# Design review: a minibinder against ribosomal silencing factor RsfS

The starting design was a helical minibinder of 65 residues, modelled with its first and third helices against RsfS from Bacteroidota. All structures and binding outcomes here came from computation, not measurement.

Target sequence: MKKKSAKSETEILVAEIVKGLEEKKGKNIVSLDLRGISNSVADFYVVCGGDSNTHVNALSGSVEVEVQKALDDKPWHIEGTSNGEWVLMDYVNVVVHIFQREQREHYNIEGLWADAVVKEYDEVA

Starting binder: PTIEELYHEGMRLLKQIRESDSERRRDRLFDRLYEVYREMKKITPPQAELVMMEIRIFDKHFRGR

The predicted pose of the binder on its target:
Amino acid sequence: MKKKSAKSETEILVAEIVKGLEEKKGKNIVSLDLRGISNSVADFYVVCGGDSNTHVNALSGSVEVEVQKALDDKPWHIEGTSNGEWVLMDYVNVVVHIFQREQREHYNIEGLWADAVVKEYDEVA
Amino acid sequence: PTIEELYHEGMRLLKQIRESDSERRRDRLFDRLYEVYREMKKITPPQAELVMMEIRIFDKHFRGR
Repeated sequence: MKKKSAKSETEILVAEIVKGLEEKKGKNIVSLDLRGISNSVADFYVVCGGDSNTHVNALSGSVEVEVQKALDDKPWHIEGTSNGEWVLMDYVNVVVHIFQREQREHYNIEGLWADAVVKEYDEVA
Repeated sequence: PTIEELYHEGMRLLKQIRESDSERRRDRLFDRLYEVYREMKKITPPQAELVMMEIRIFDKHFRGR
């Protein structure tokens, strides 16, 4: 039996990203499944909150470590680590957004994906 | 267009930039992408910055800036 690998790989990548976020107590972790929306830049977005710039950077580092360990994979780009208010980690088919809470509400990226299939990994914040 | 439609167009343009192997086509796509950013900034400035962050990443990678 031979599986189609692209679907399985991105779902596995999301799971490892979430594991990294949970390891450092990421807040309000959600995934947005975009595969039903044609020509989007990615298959999934993962959105997470942090309590401080130090916490946001720790979350980002934990994701890198977990994904490297489990999948031998590295982000294509990371942006925002010097400031720590908002970090974007681009794994091409999955994009991770880690915000401090105020910044998450301010940017409201989740509101821009009304048709995405949402999965929540956290209790209500 | 709504803020959501503009944002989705921006994301579609980023995908086209990543998939293009023509420097001139990528430049045209970046021009359109900046236009999308400017339109979003007129409606909801914070959400326009979501596009600008991606623009910085893609510009650095594809144009070395």

On binder helix 1, Tyr7, His8 and Met11 gathered around target Trp113, while Arg18 formed a salt bridge with target Asp90. On helix 3, Leu50, Met53 and Glu54 covered a largely hydrophobic surface formed by target Trp86, Leu88, Tyr107 and Ile109. The end of that helix lay against target Trp76, His77 and Glu79.

## p.Glu54Met + p.Phe58Tyr

This candidate ranked higher than the start and became the incumbent, the base for subsequent replacements. Binder Met54 kept the packing against target Leu88 while removing a negative charge beside target Asp90, plausibly relieving repulsion. Tyr58 met target Trp76 as phenylalanine had. Binder Arg18 traded its salt bridge for a hydrogen bond to the target's Val41 backbone. Neither replacement was tested alone.

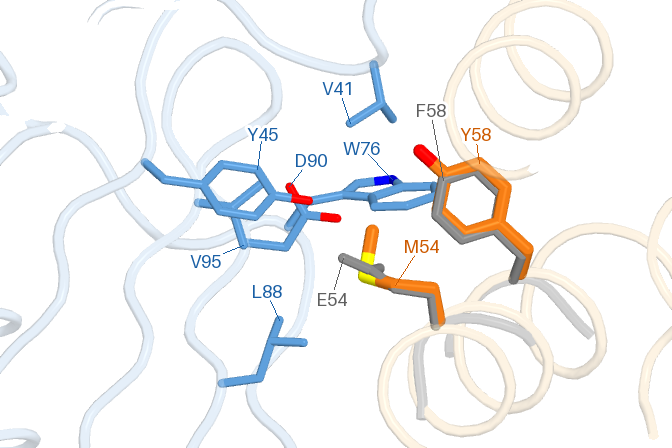
p.Glu54Met + p.Phe58Tyr near target Trp76, Leu88 and Asp90, with old side chains gray, new ones orange and target residues blue. The close-ups each come from a single predicted structure, whose polar contacts are dashed; the discussion ignores those that don't recur across predictions.

## p.Asp27Glu + p.Met53Gly + p.Met54His

Predicted affinity decreased sharply. Binder Gly53 gave up most of methionine's contact with target Glu79, Trp86 and Leu88. His54 stayed on target Leu88 and hydrogen-bonded to target Tyr45, but a polar ring may suit this greasy surface poorly. Binder position 27 had no stable contact in either form.

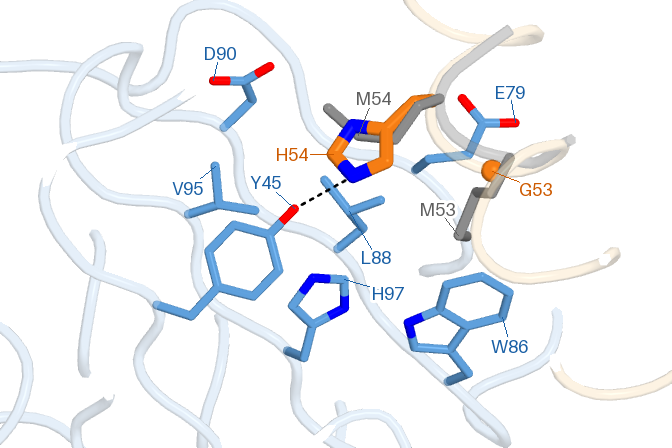
p.Met53Gly + p.Met54His beside target Tyr45, Trp86 and Leu88.

## p.Arg12Leu + p.Lys15Glu

The pair was far inferior by the score. Both original side chains had rested on target Asn39; Leu12 only grazed it, and Glu15 lay against target Val41 instead. Looser coverage of this loop, or added negative charge facing an acidic target, could account for the loss.

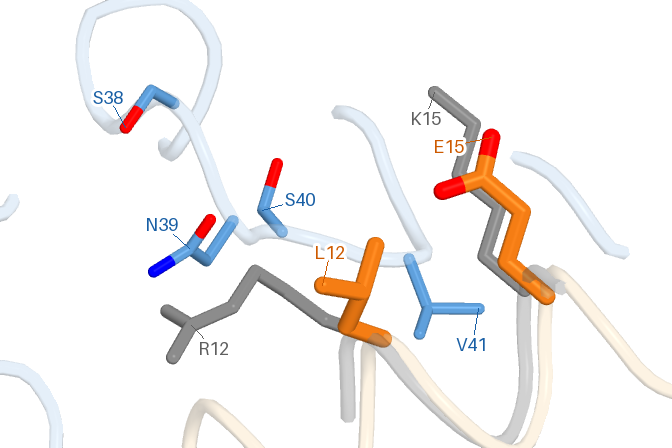
p.Arg12Leu + p.Lys15Glu at target Asn39 and Val41.

## p.Met11Ile + p.Arg12Tyr + p.Leu50Met

The predicted effect was strongly negative. Binder Ile11 retained target Val41 but lost Trp113, perhaps because the branched side chain lacked methionine's reach. Tyr12 and Met50 kept their predecessors' partners. Elsewhere, binder Arg18 came off target Val92, while Gln47 gained a hydrogen bond to the target's Tyr107 backbone.

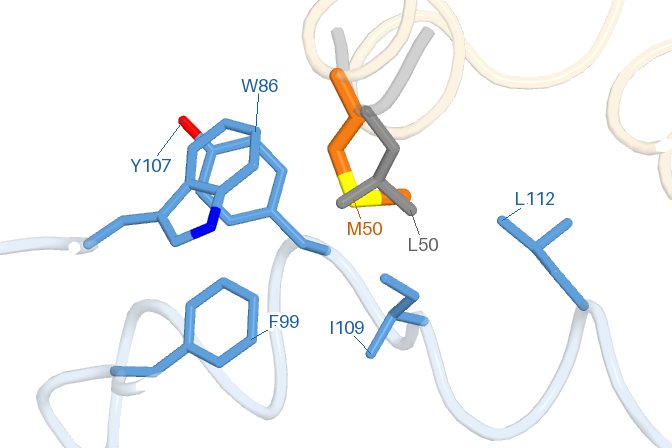
p.Leu50Met among target Trp86, Tyr107 and Ile109.

## p.Glu4Asp + p.Gln47Met + p.Leu50Ile

This combination ranked much lower than the incumbent. The shorter Asp4 lost the hydrogen bond to the target's Ala114 backbone, and Met47 lost the one to its Asn108 backbone. Ile50 still touched target Trp86, Tyr107 and Ile109, although its different branching may have fitted them less well.

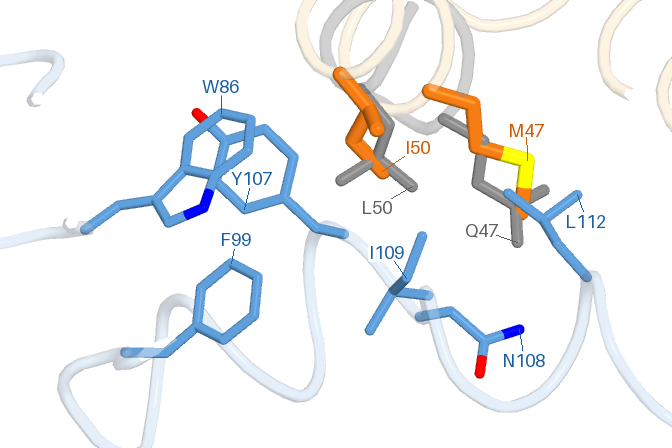
p.Gln47Met + p.Leu50Ile near target Trp86, Asn108 and Ile109.

## p.Ile3Trp + p.Glu4Asp + p.Ile57Met

These replacements were predicted to be highly deleterious. Binder Ile3 and Glu4 had leaned on target Leu112, and Ile57 on target Trp76, His77, Glu79 and Leu88. The candidate could not be placed reliably, leaving no new contacts to explain the result.

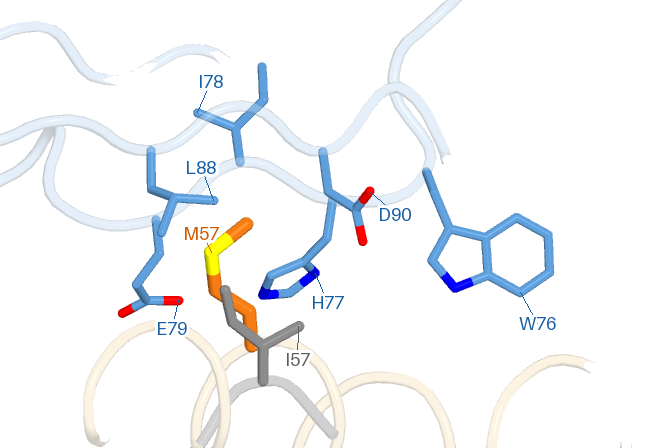
p.Ile57Met with target Trp76, His77, Glu79 and Leu88.

## p.Ile3Leu + p.Arg18Tyr + p.Met53Tyr

A large decrease in predicted affinity followed. Previously, binder Ile3 had touched target Leu112, Arg18 had bonded to the target's Val41 backbone, and Met53 had covered target Trp86 and Leu88. Rigid rings may have substituted poorly for flexible side chains, but the binding mode was too uncertain to tell.

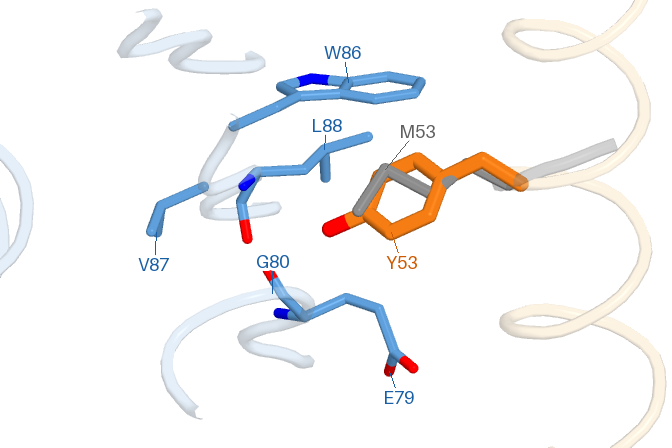
p.Met53Tyr, overlaid on the earlier design's pose, near target Glu79, Trp86 and Leu88.

## p.Ile3Leu + p.Glu4Arg + p.Met11Phe

By the score, this candidate was greatly inferior. Leu3 stayed on target Leu112, and Arg4 turned a like-charge approach to target Asp115 into a salt bridge. However, Phe11 contacted target Tyr45 in place of Trp113, and binder Tyr7 and His8 lost their hydrogen bonds to target Tyr45 and Leu112, respectively. The bulky ring may have unsettled this cluster.

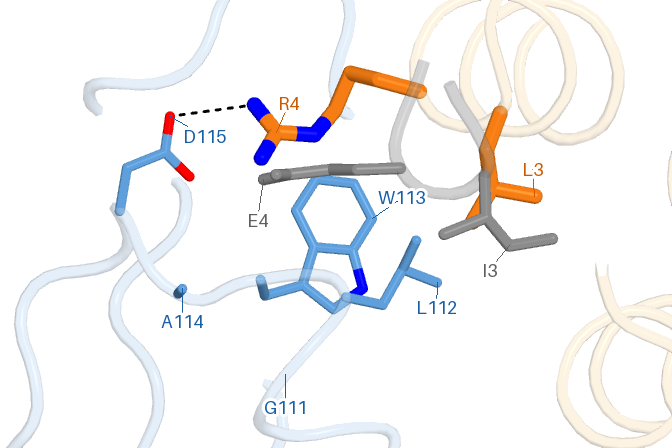
p.Ile3Leu + p.Glu4Arg beside target Leu112 and Asp115.

## p.Ile3Glu + p.Arg18Lys + p.Leu50Ser

The set ranked far lower. Small, polar Ser50 kept target Trp86 but lost Tyr107 and Ile109, and binder positions 3 and 4 both left target Leu112. Lys18 bonded to the target backbone at Val41 and Val92, so lost hydrophobic packing seemed the likelier cause.

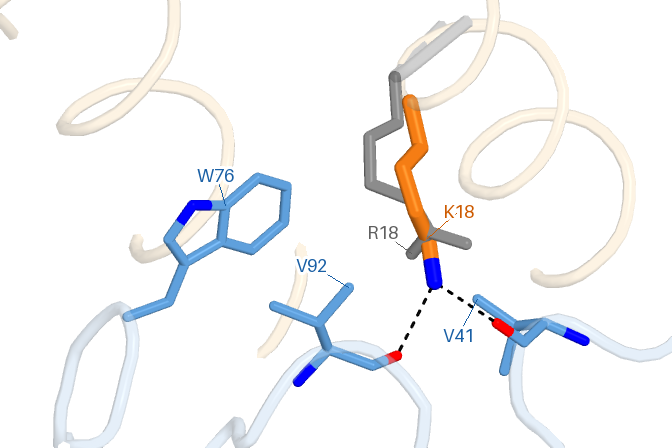
p.Arg18Lys with target Val41, Trp76 and Val92.

## p.Lys15Arg + p.Leu50Phe

Together these had a large negative predicted effect. Arg15 added a hydrogen bond to the target's Ser40 backbone. Phe50 reached target Tyr45 and His97 but left Tyr107, while binder Ile3, Glu4 and His8 lost contacts with target Leu112. An oversized ring may have displaced the neighbouring helix.

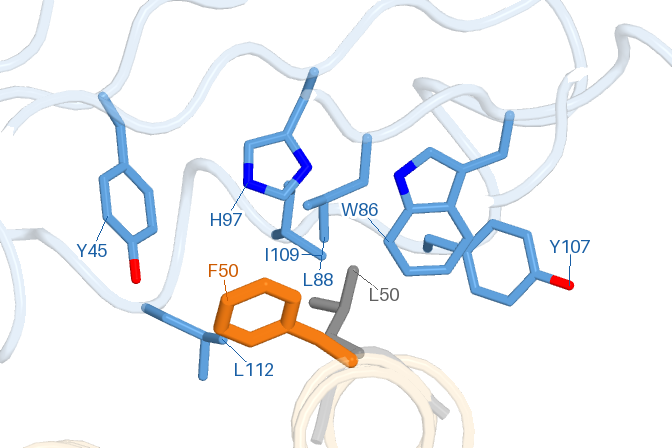
p.Leu50Phe among target Tyr45, Trp86, His97 and Tyr107.

## p.Glu4Tyr + p.Arg56His

Predicted affinity decreased. Tyr4 stayed against target Leu112 and hydrogen-bonded to target Asp115 instead of the Ala114 backbone, while binder Ile3 lost its packing. His56, like arginine, only brushed target Glu79, though losing a positive charge near that acid may have mattered.

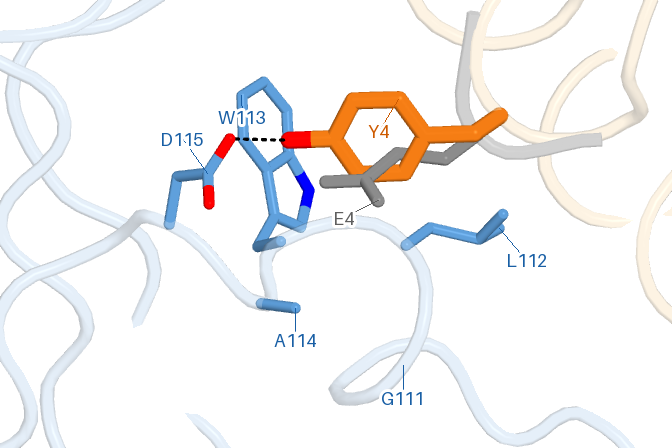
p.Glu4Tyr near target Leu112, Ala114 and Asp115.

## p.Glu4Ala + p.Pro46Lys + p.Met53Gly

This candidate was superior by the score, and all three replacements were carried forward. Lys46 preserved proline's packing on target His106 and Tyr107, adding a salt bridge to target Glu85 and a hydrogen bond to target Gln103. Ala4 gave up a backbone hydrogen bond but removed the charge beside target Asp115. These gains plausibly outweighed the sparse contact made by Gly53. Its acceptance here suggested that glycine alone did not explain the earlier loss alongside binder His54.

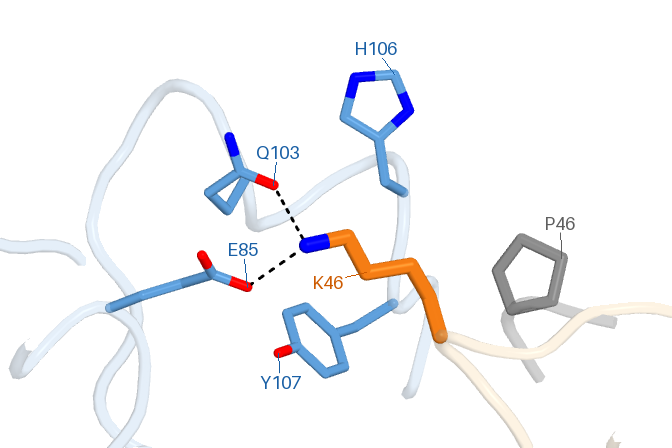
p.Pro46Lys with target Glu85, Gln103, His106 and Tyr107.

## p.Ala4Val + p.Met54Val + p.His61Asn

Against the new incumbent, this set was predicted to be strongly deleterious. Binder Met54 had reached target Leu88 and Val95, whereas Val54 scarcely met Leu88, probably leaving a gap. Val4 made only glancing contacts, and Asn61 added a hydrogen bond to target His77. Binder Arg18 also lost its packing on target Trp76 and Val92.

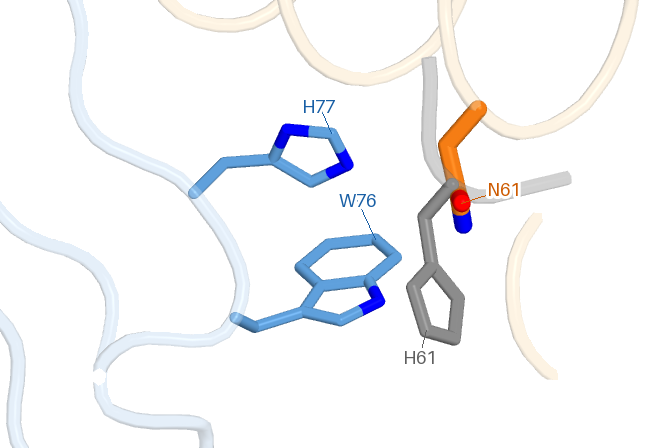
p.His61Asn beside target Trp76 and His77.

## p.His8Arg + p.Lys15Leu + p.Ile57Val

The predicted effect was positive, making this candidate the incumbent. Arg8 retained histidine's contacts with target Leu112 and Trp113 and added a salt bridge to target Asp115, a plausible contributor. Leu15 remained on target Asn39, and Val57 kept isoleucine's partners except target Leu88. Binder Arg18 gained a hydrogen bond to the target's Val92 backbone. The individual effects were not separated.

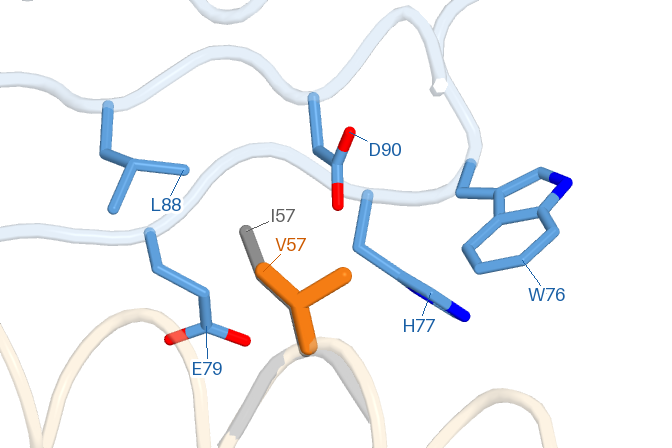
p.Ile57Val among target Trp76, His77, Glu79, Leu88 and Asp90.

## p.Leu14Met + p.Arg18Gly + p.Glu19Lys

This candidate ranked much lower, and no dependable placement emerged. Binder Leu14 had rested on target Val41, while Glu19 had no lasting partner. Glycine could supply neither arginine's hydrogen bonds nor its packing on target Trp76 and Val92, a likely but unisolated cause.

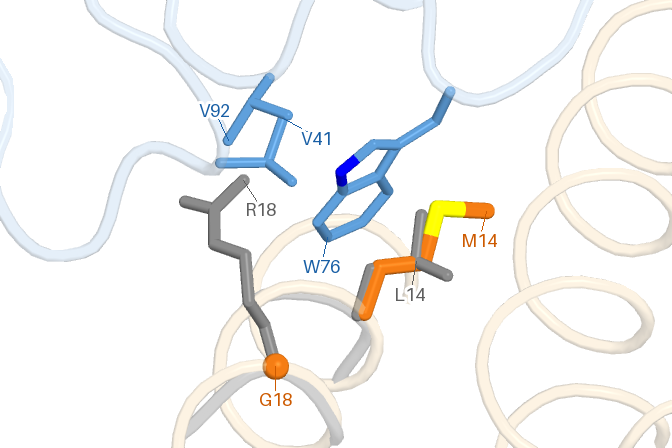
p.Leu14Met + p.Arg18Gly, overlaid on the earlier design's pose, near target Val41, Trp76 and Val92.

## p.Leu15Gln + p.Leu50Met

Predicted affinity decreased steeply. Gln15 shifted from target Asn39 to Val41, and binder Arg18 lost its bond to the target's Val92 backbone. Met50 kept all of leucine's partners, so the contacts did little to explain a loss this large.

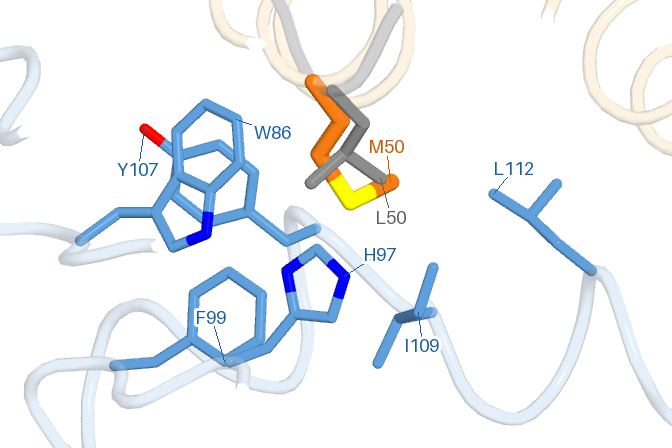
p.Leu50Met with target Trp86, Phe99, Tyr107 and Ile109.

## The resulting design

The best design carried p.Glu4Ala + p.His8Arg + p.Lys15Leu + p.Pro46Lys + p.Met53Gly + p.Glu54Met + p.Ile57Val + p.Phe58Tyr. It ranked far higher than the start, with a confidently predicted interface.

Final binder: PTIAELYREGMRLLLQIRESDSERRRDRLFDRLYEVYREMKKITPKQAELVMGMIRVYDKHFRGR

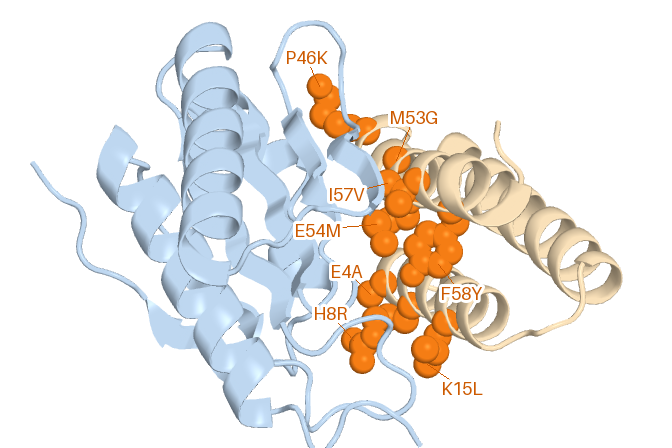
The final complex, with the target pale blue, the binder pale orange and side chains differing from the start as orange spheres.

## What the predictions favored

Because replacements came in groups, these preferences were inferred. At the centre, the predictions favored binder Leu50 against target Trp86, Phe99, Tyr107 and Ile109, and a long, nonpolar Met54 against target Leu88 and Val95. On helix 1, they favored keeping Tyr7 bonded to target Tyr45, Met11 spanning target Val41 and Trp113, and Arg18 as a long donor to the target backbone. Binder Tyr58, His61 and Phe62 supplied rings around target Trp76.

At the rim, the predictions favored positive side chains facing target acids: Arg8 at Asp115, Lys46 at Glu85, and Arg56 and Lys60 at Glu79. Small residues were tolerated at binder positions 4, 53 and 57.

They argued against acids near target Asp90 or Asp115, short or polar residues at binder position 54, and disturbing binder Met11, Arg18 or Leu50. Every candidate that altered one of those three ranked far lower, even when it gained a hydrogen bond or salt bridge elsewhere.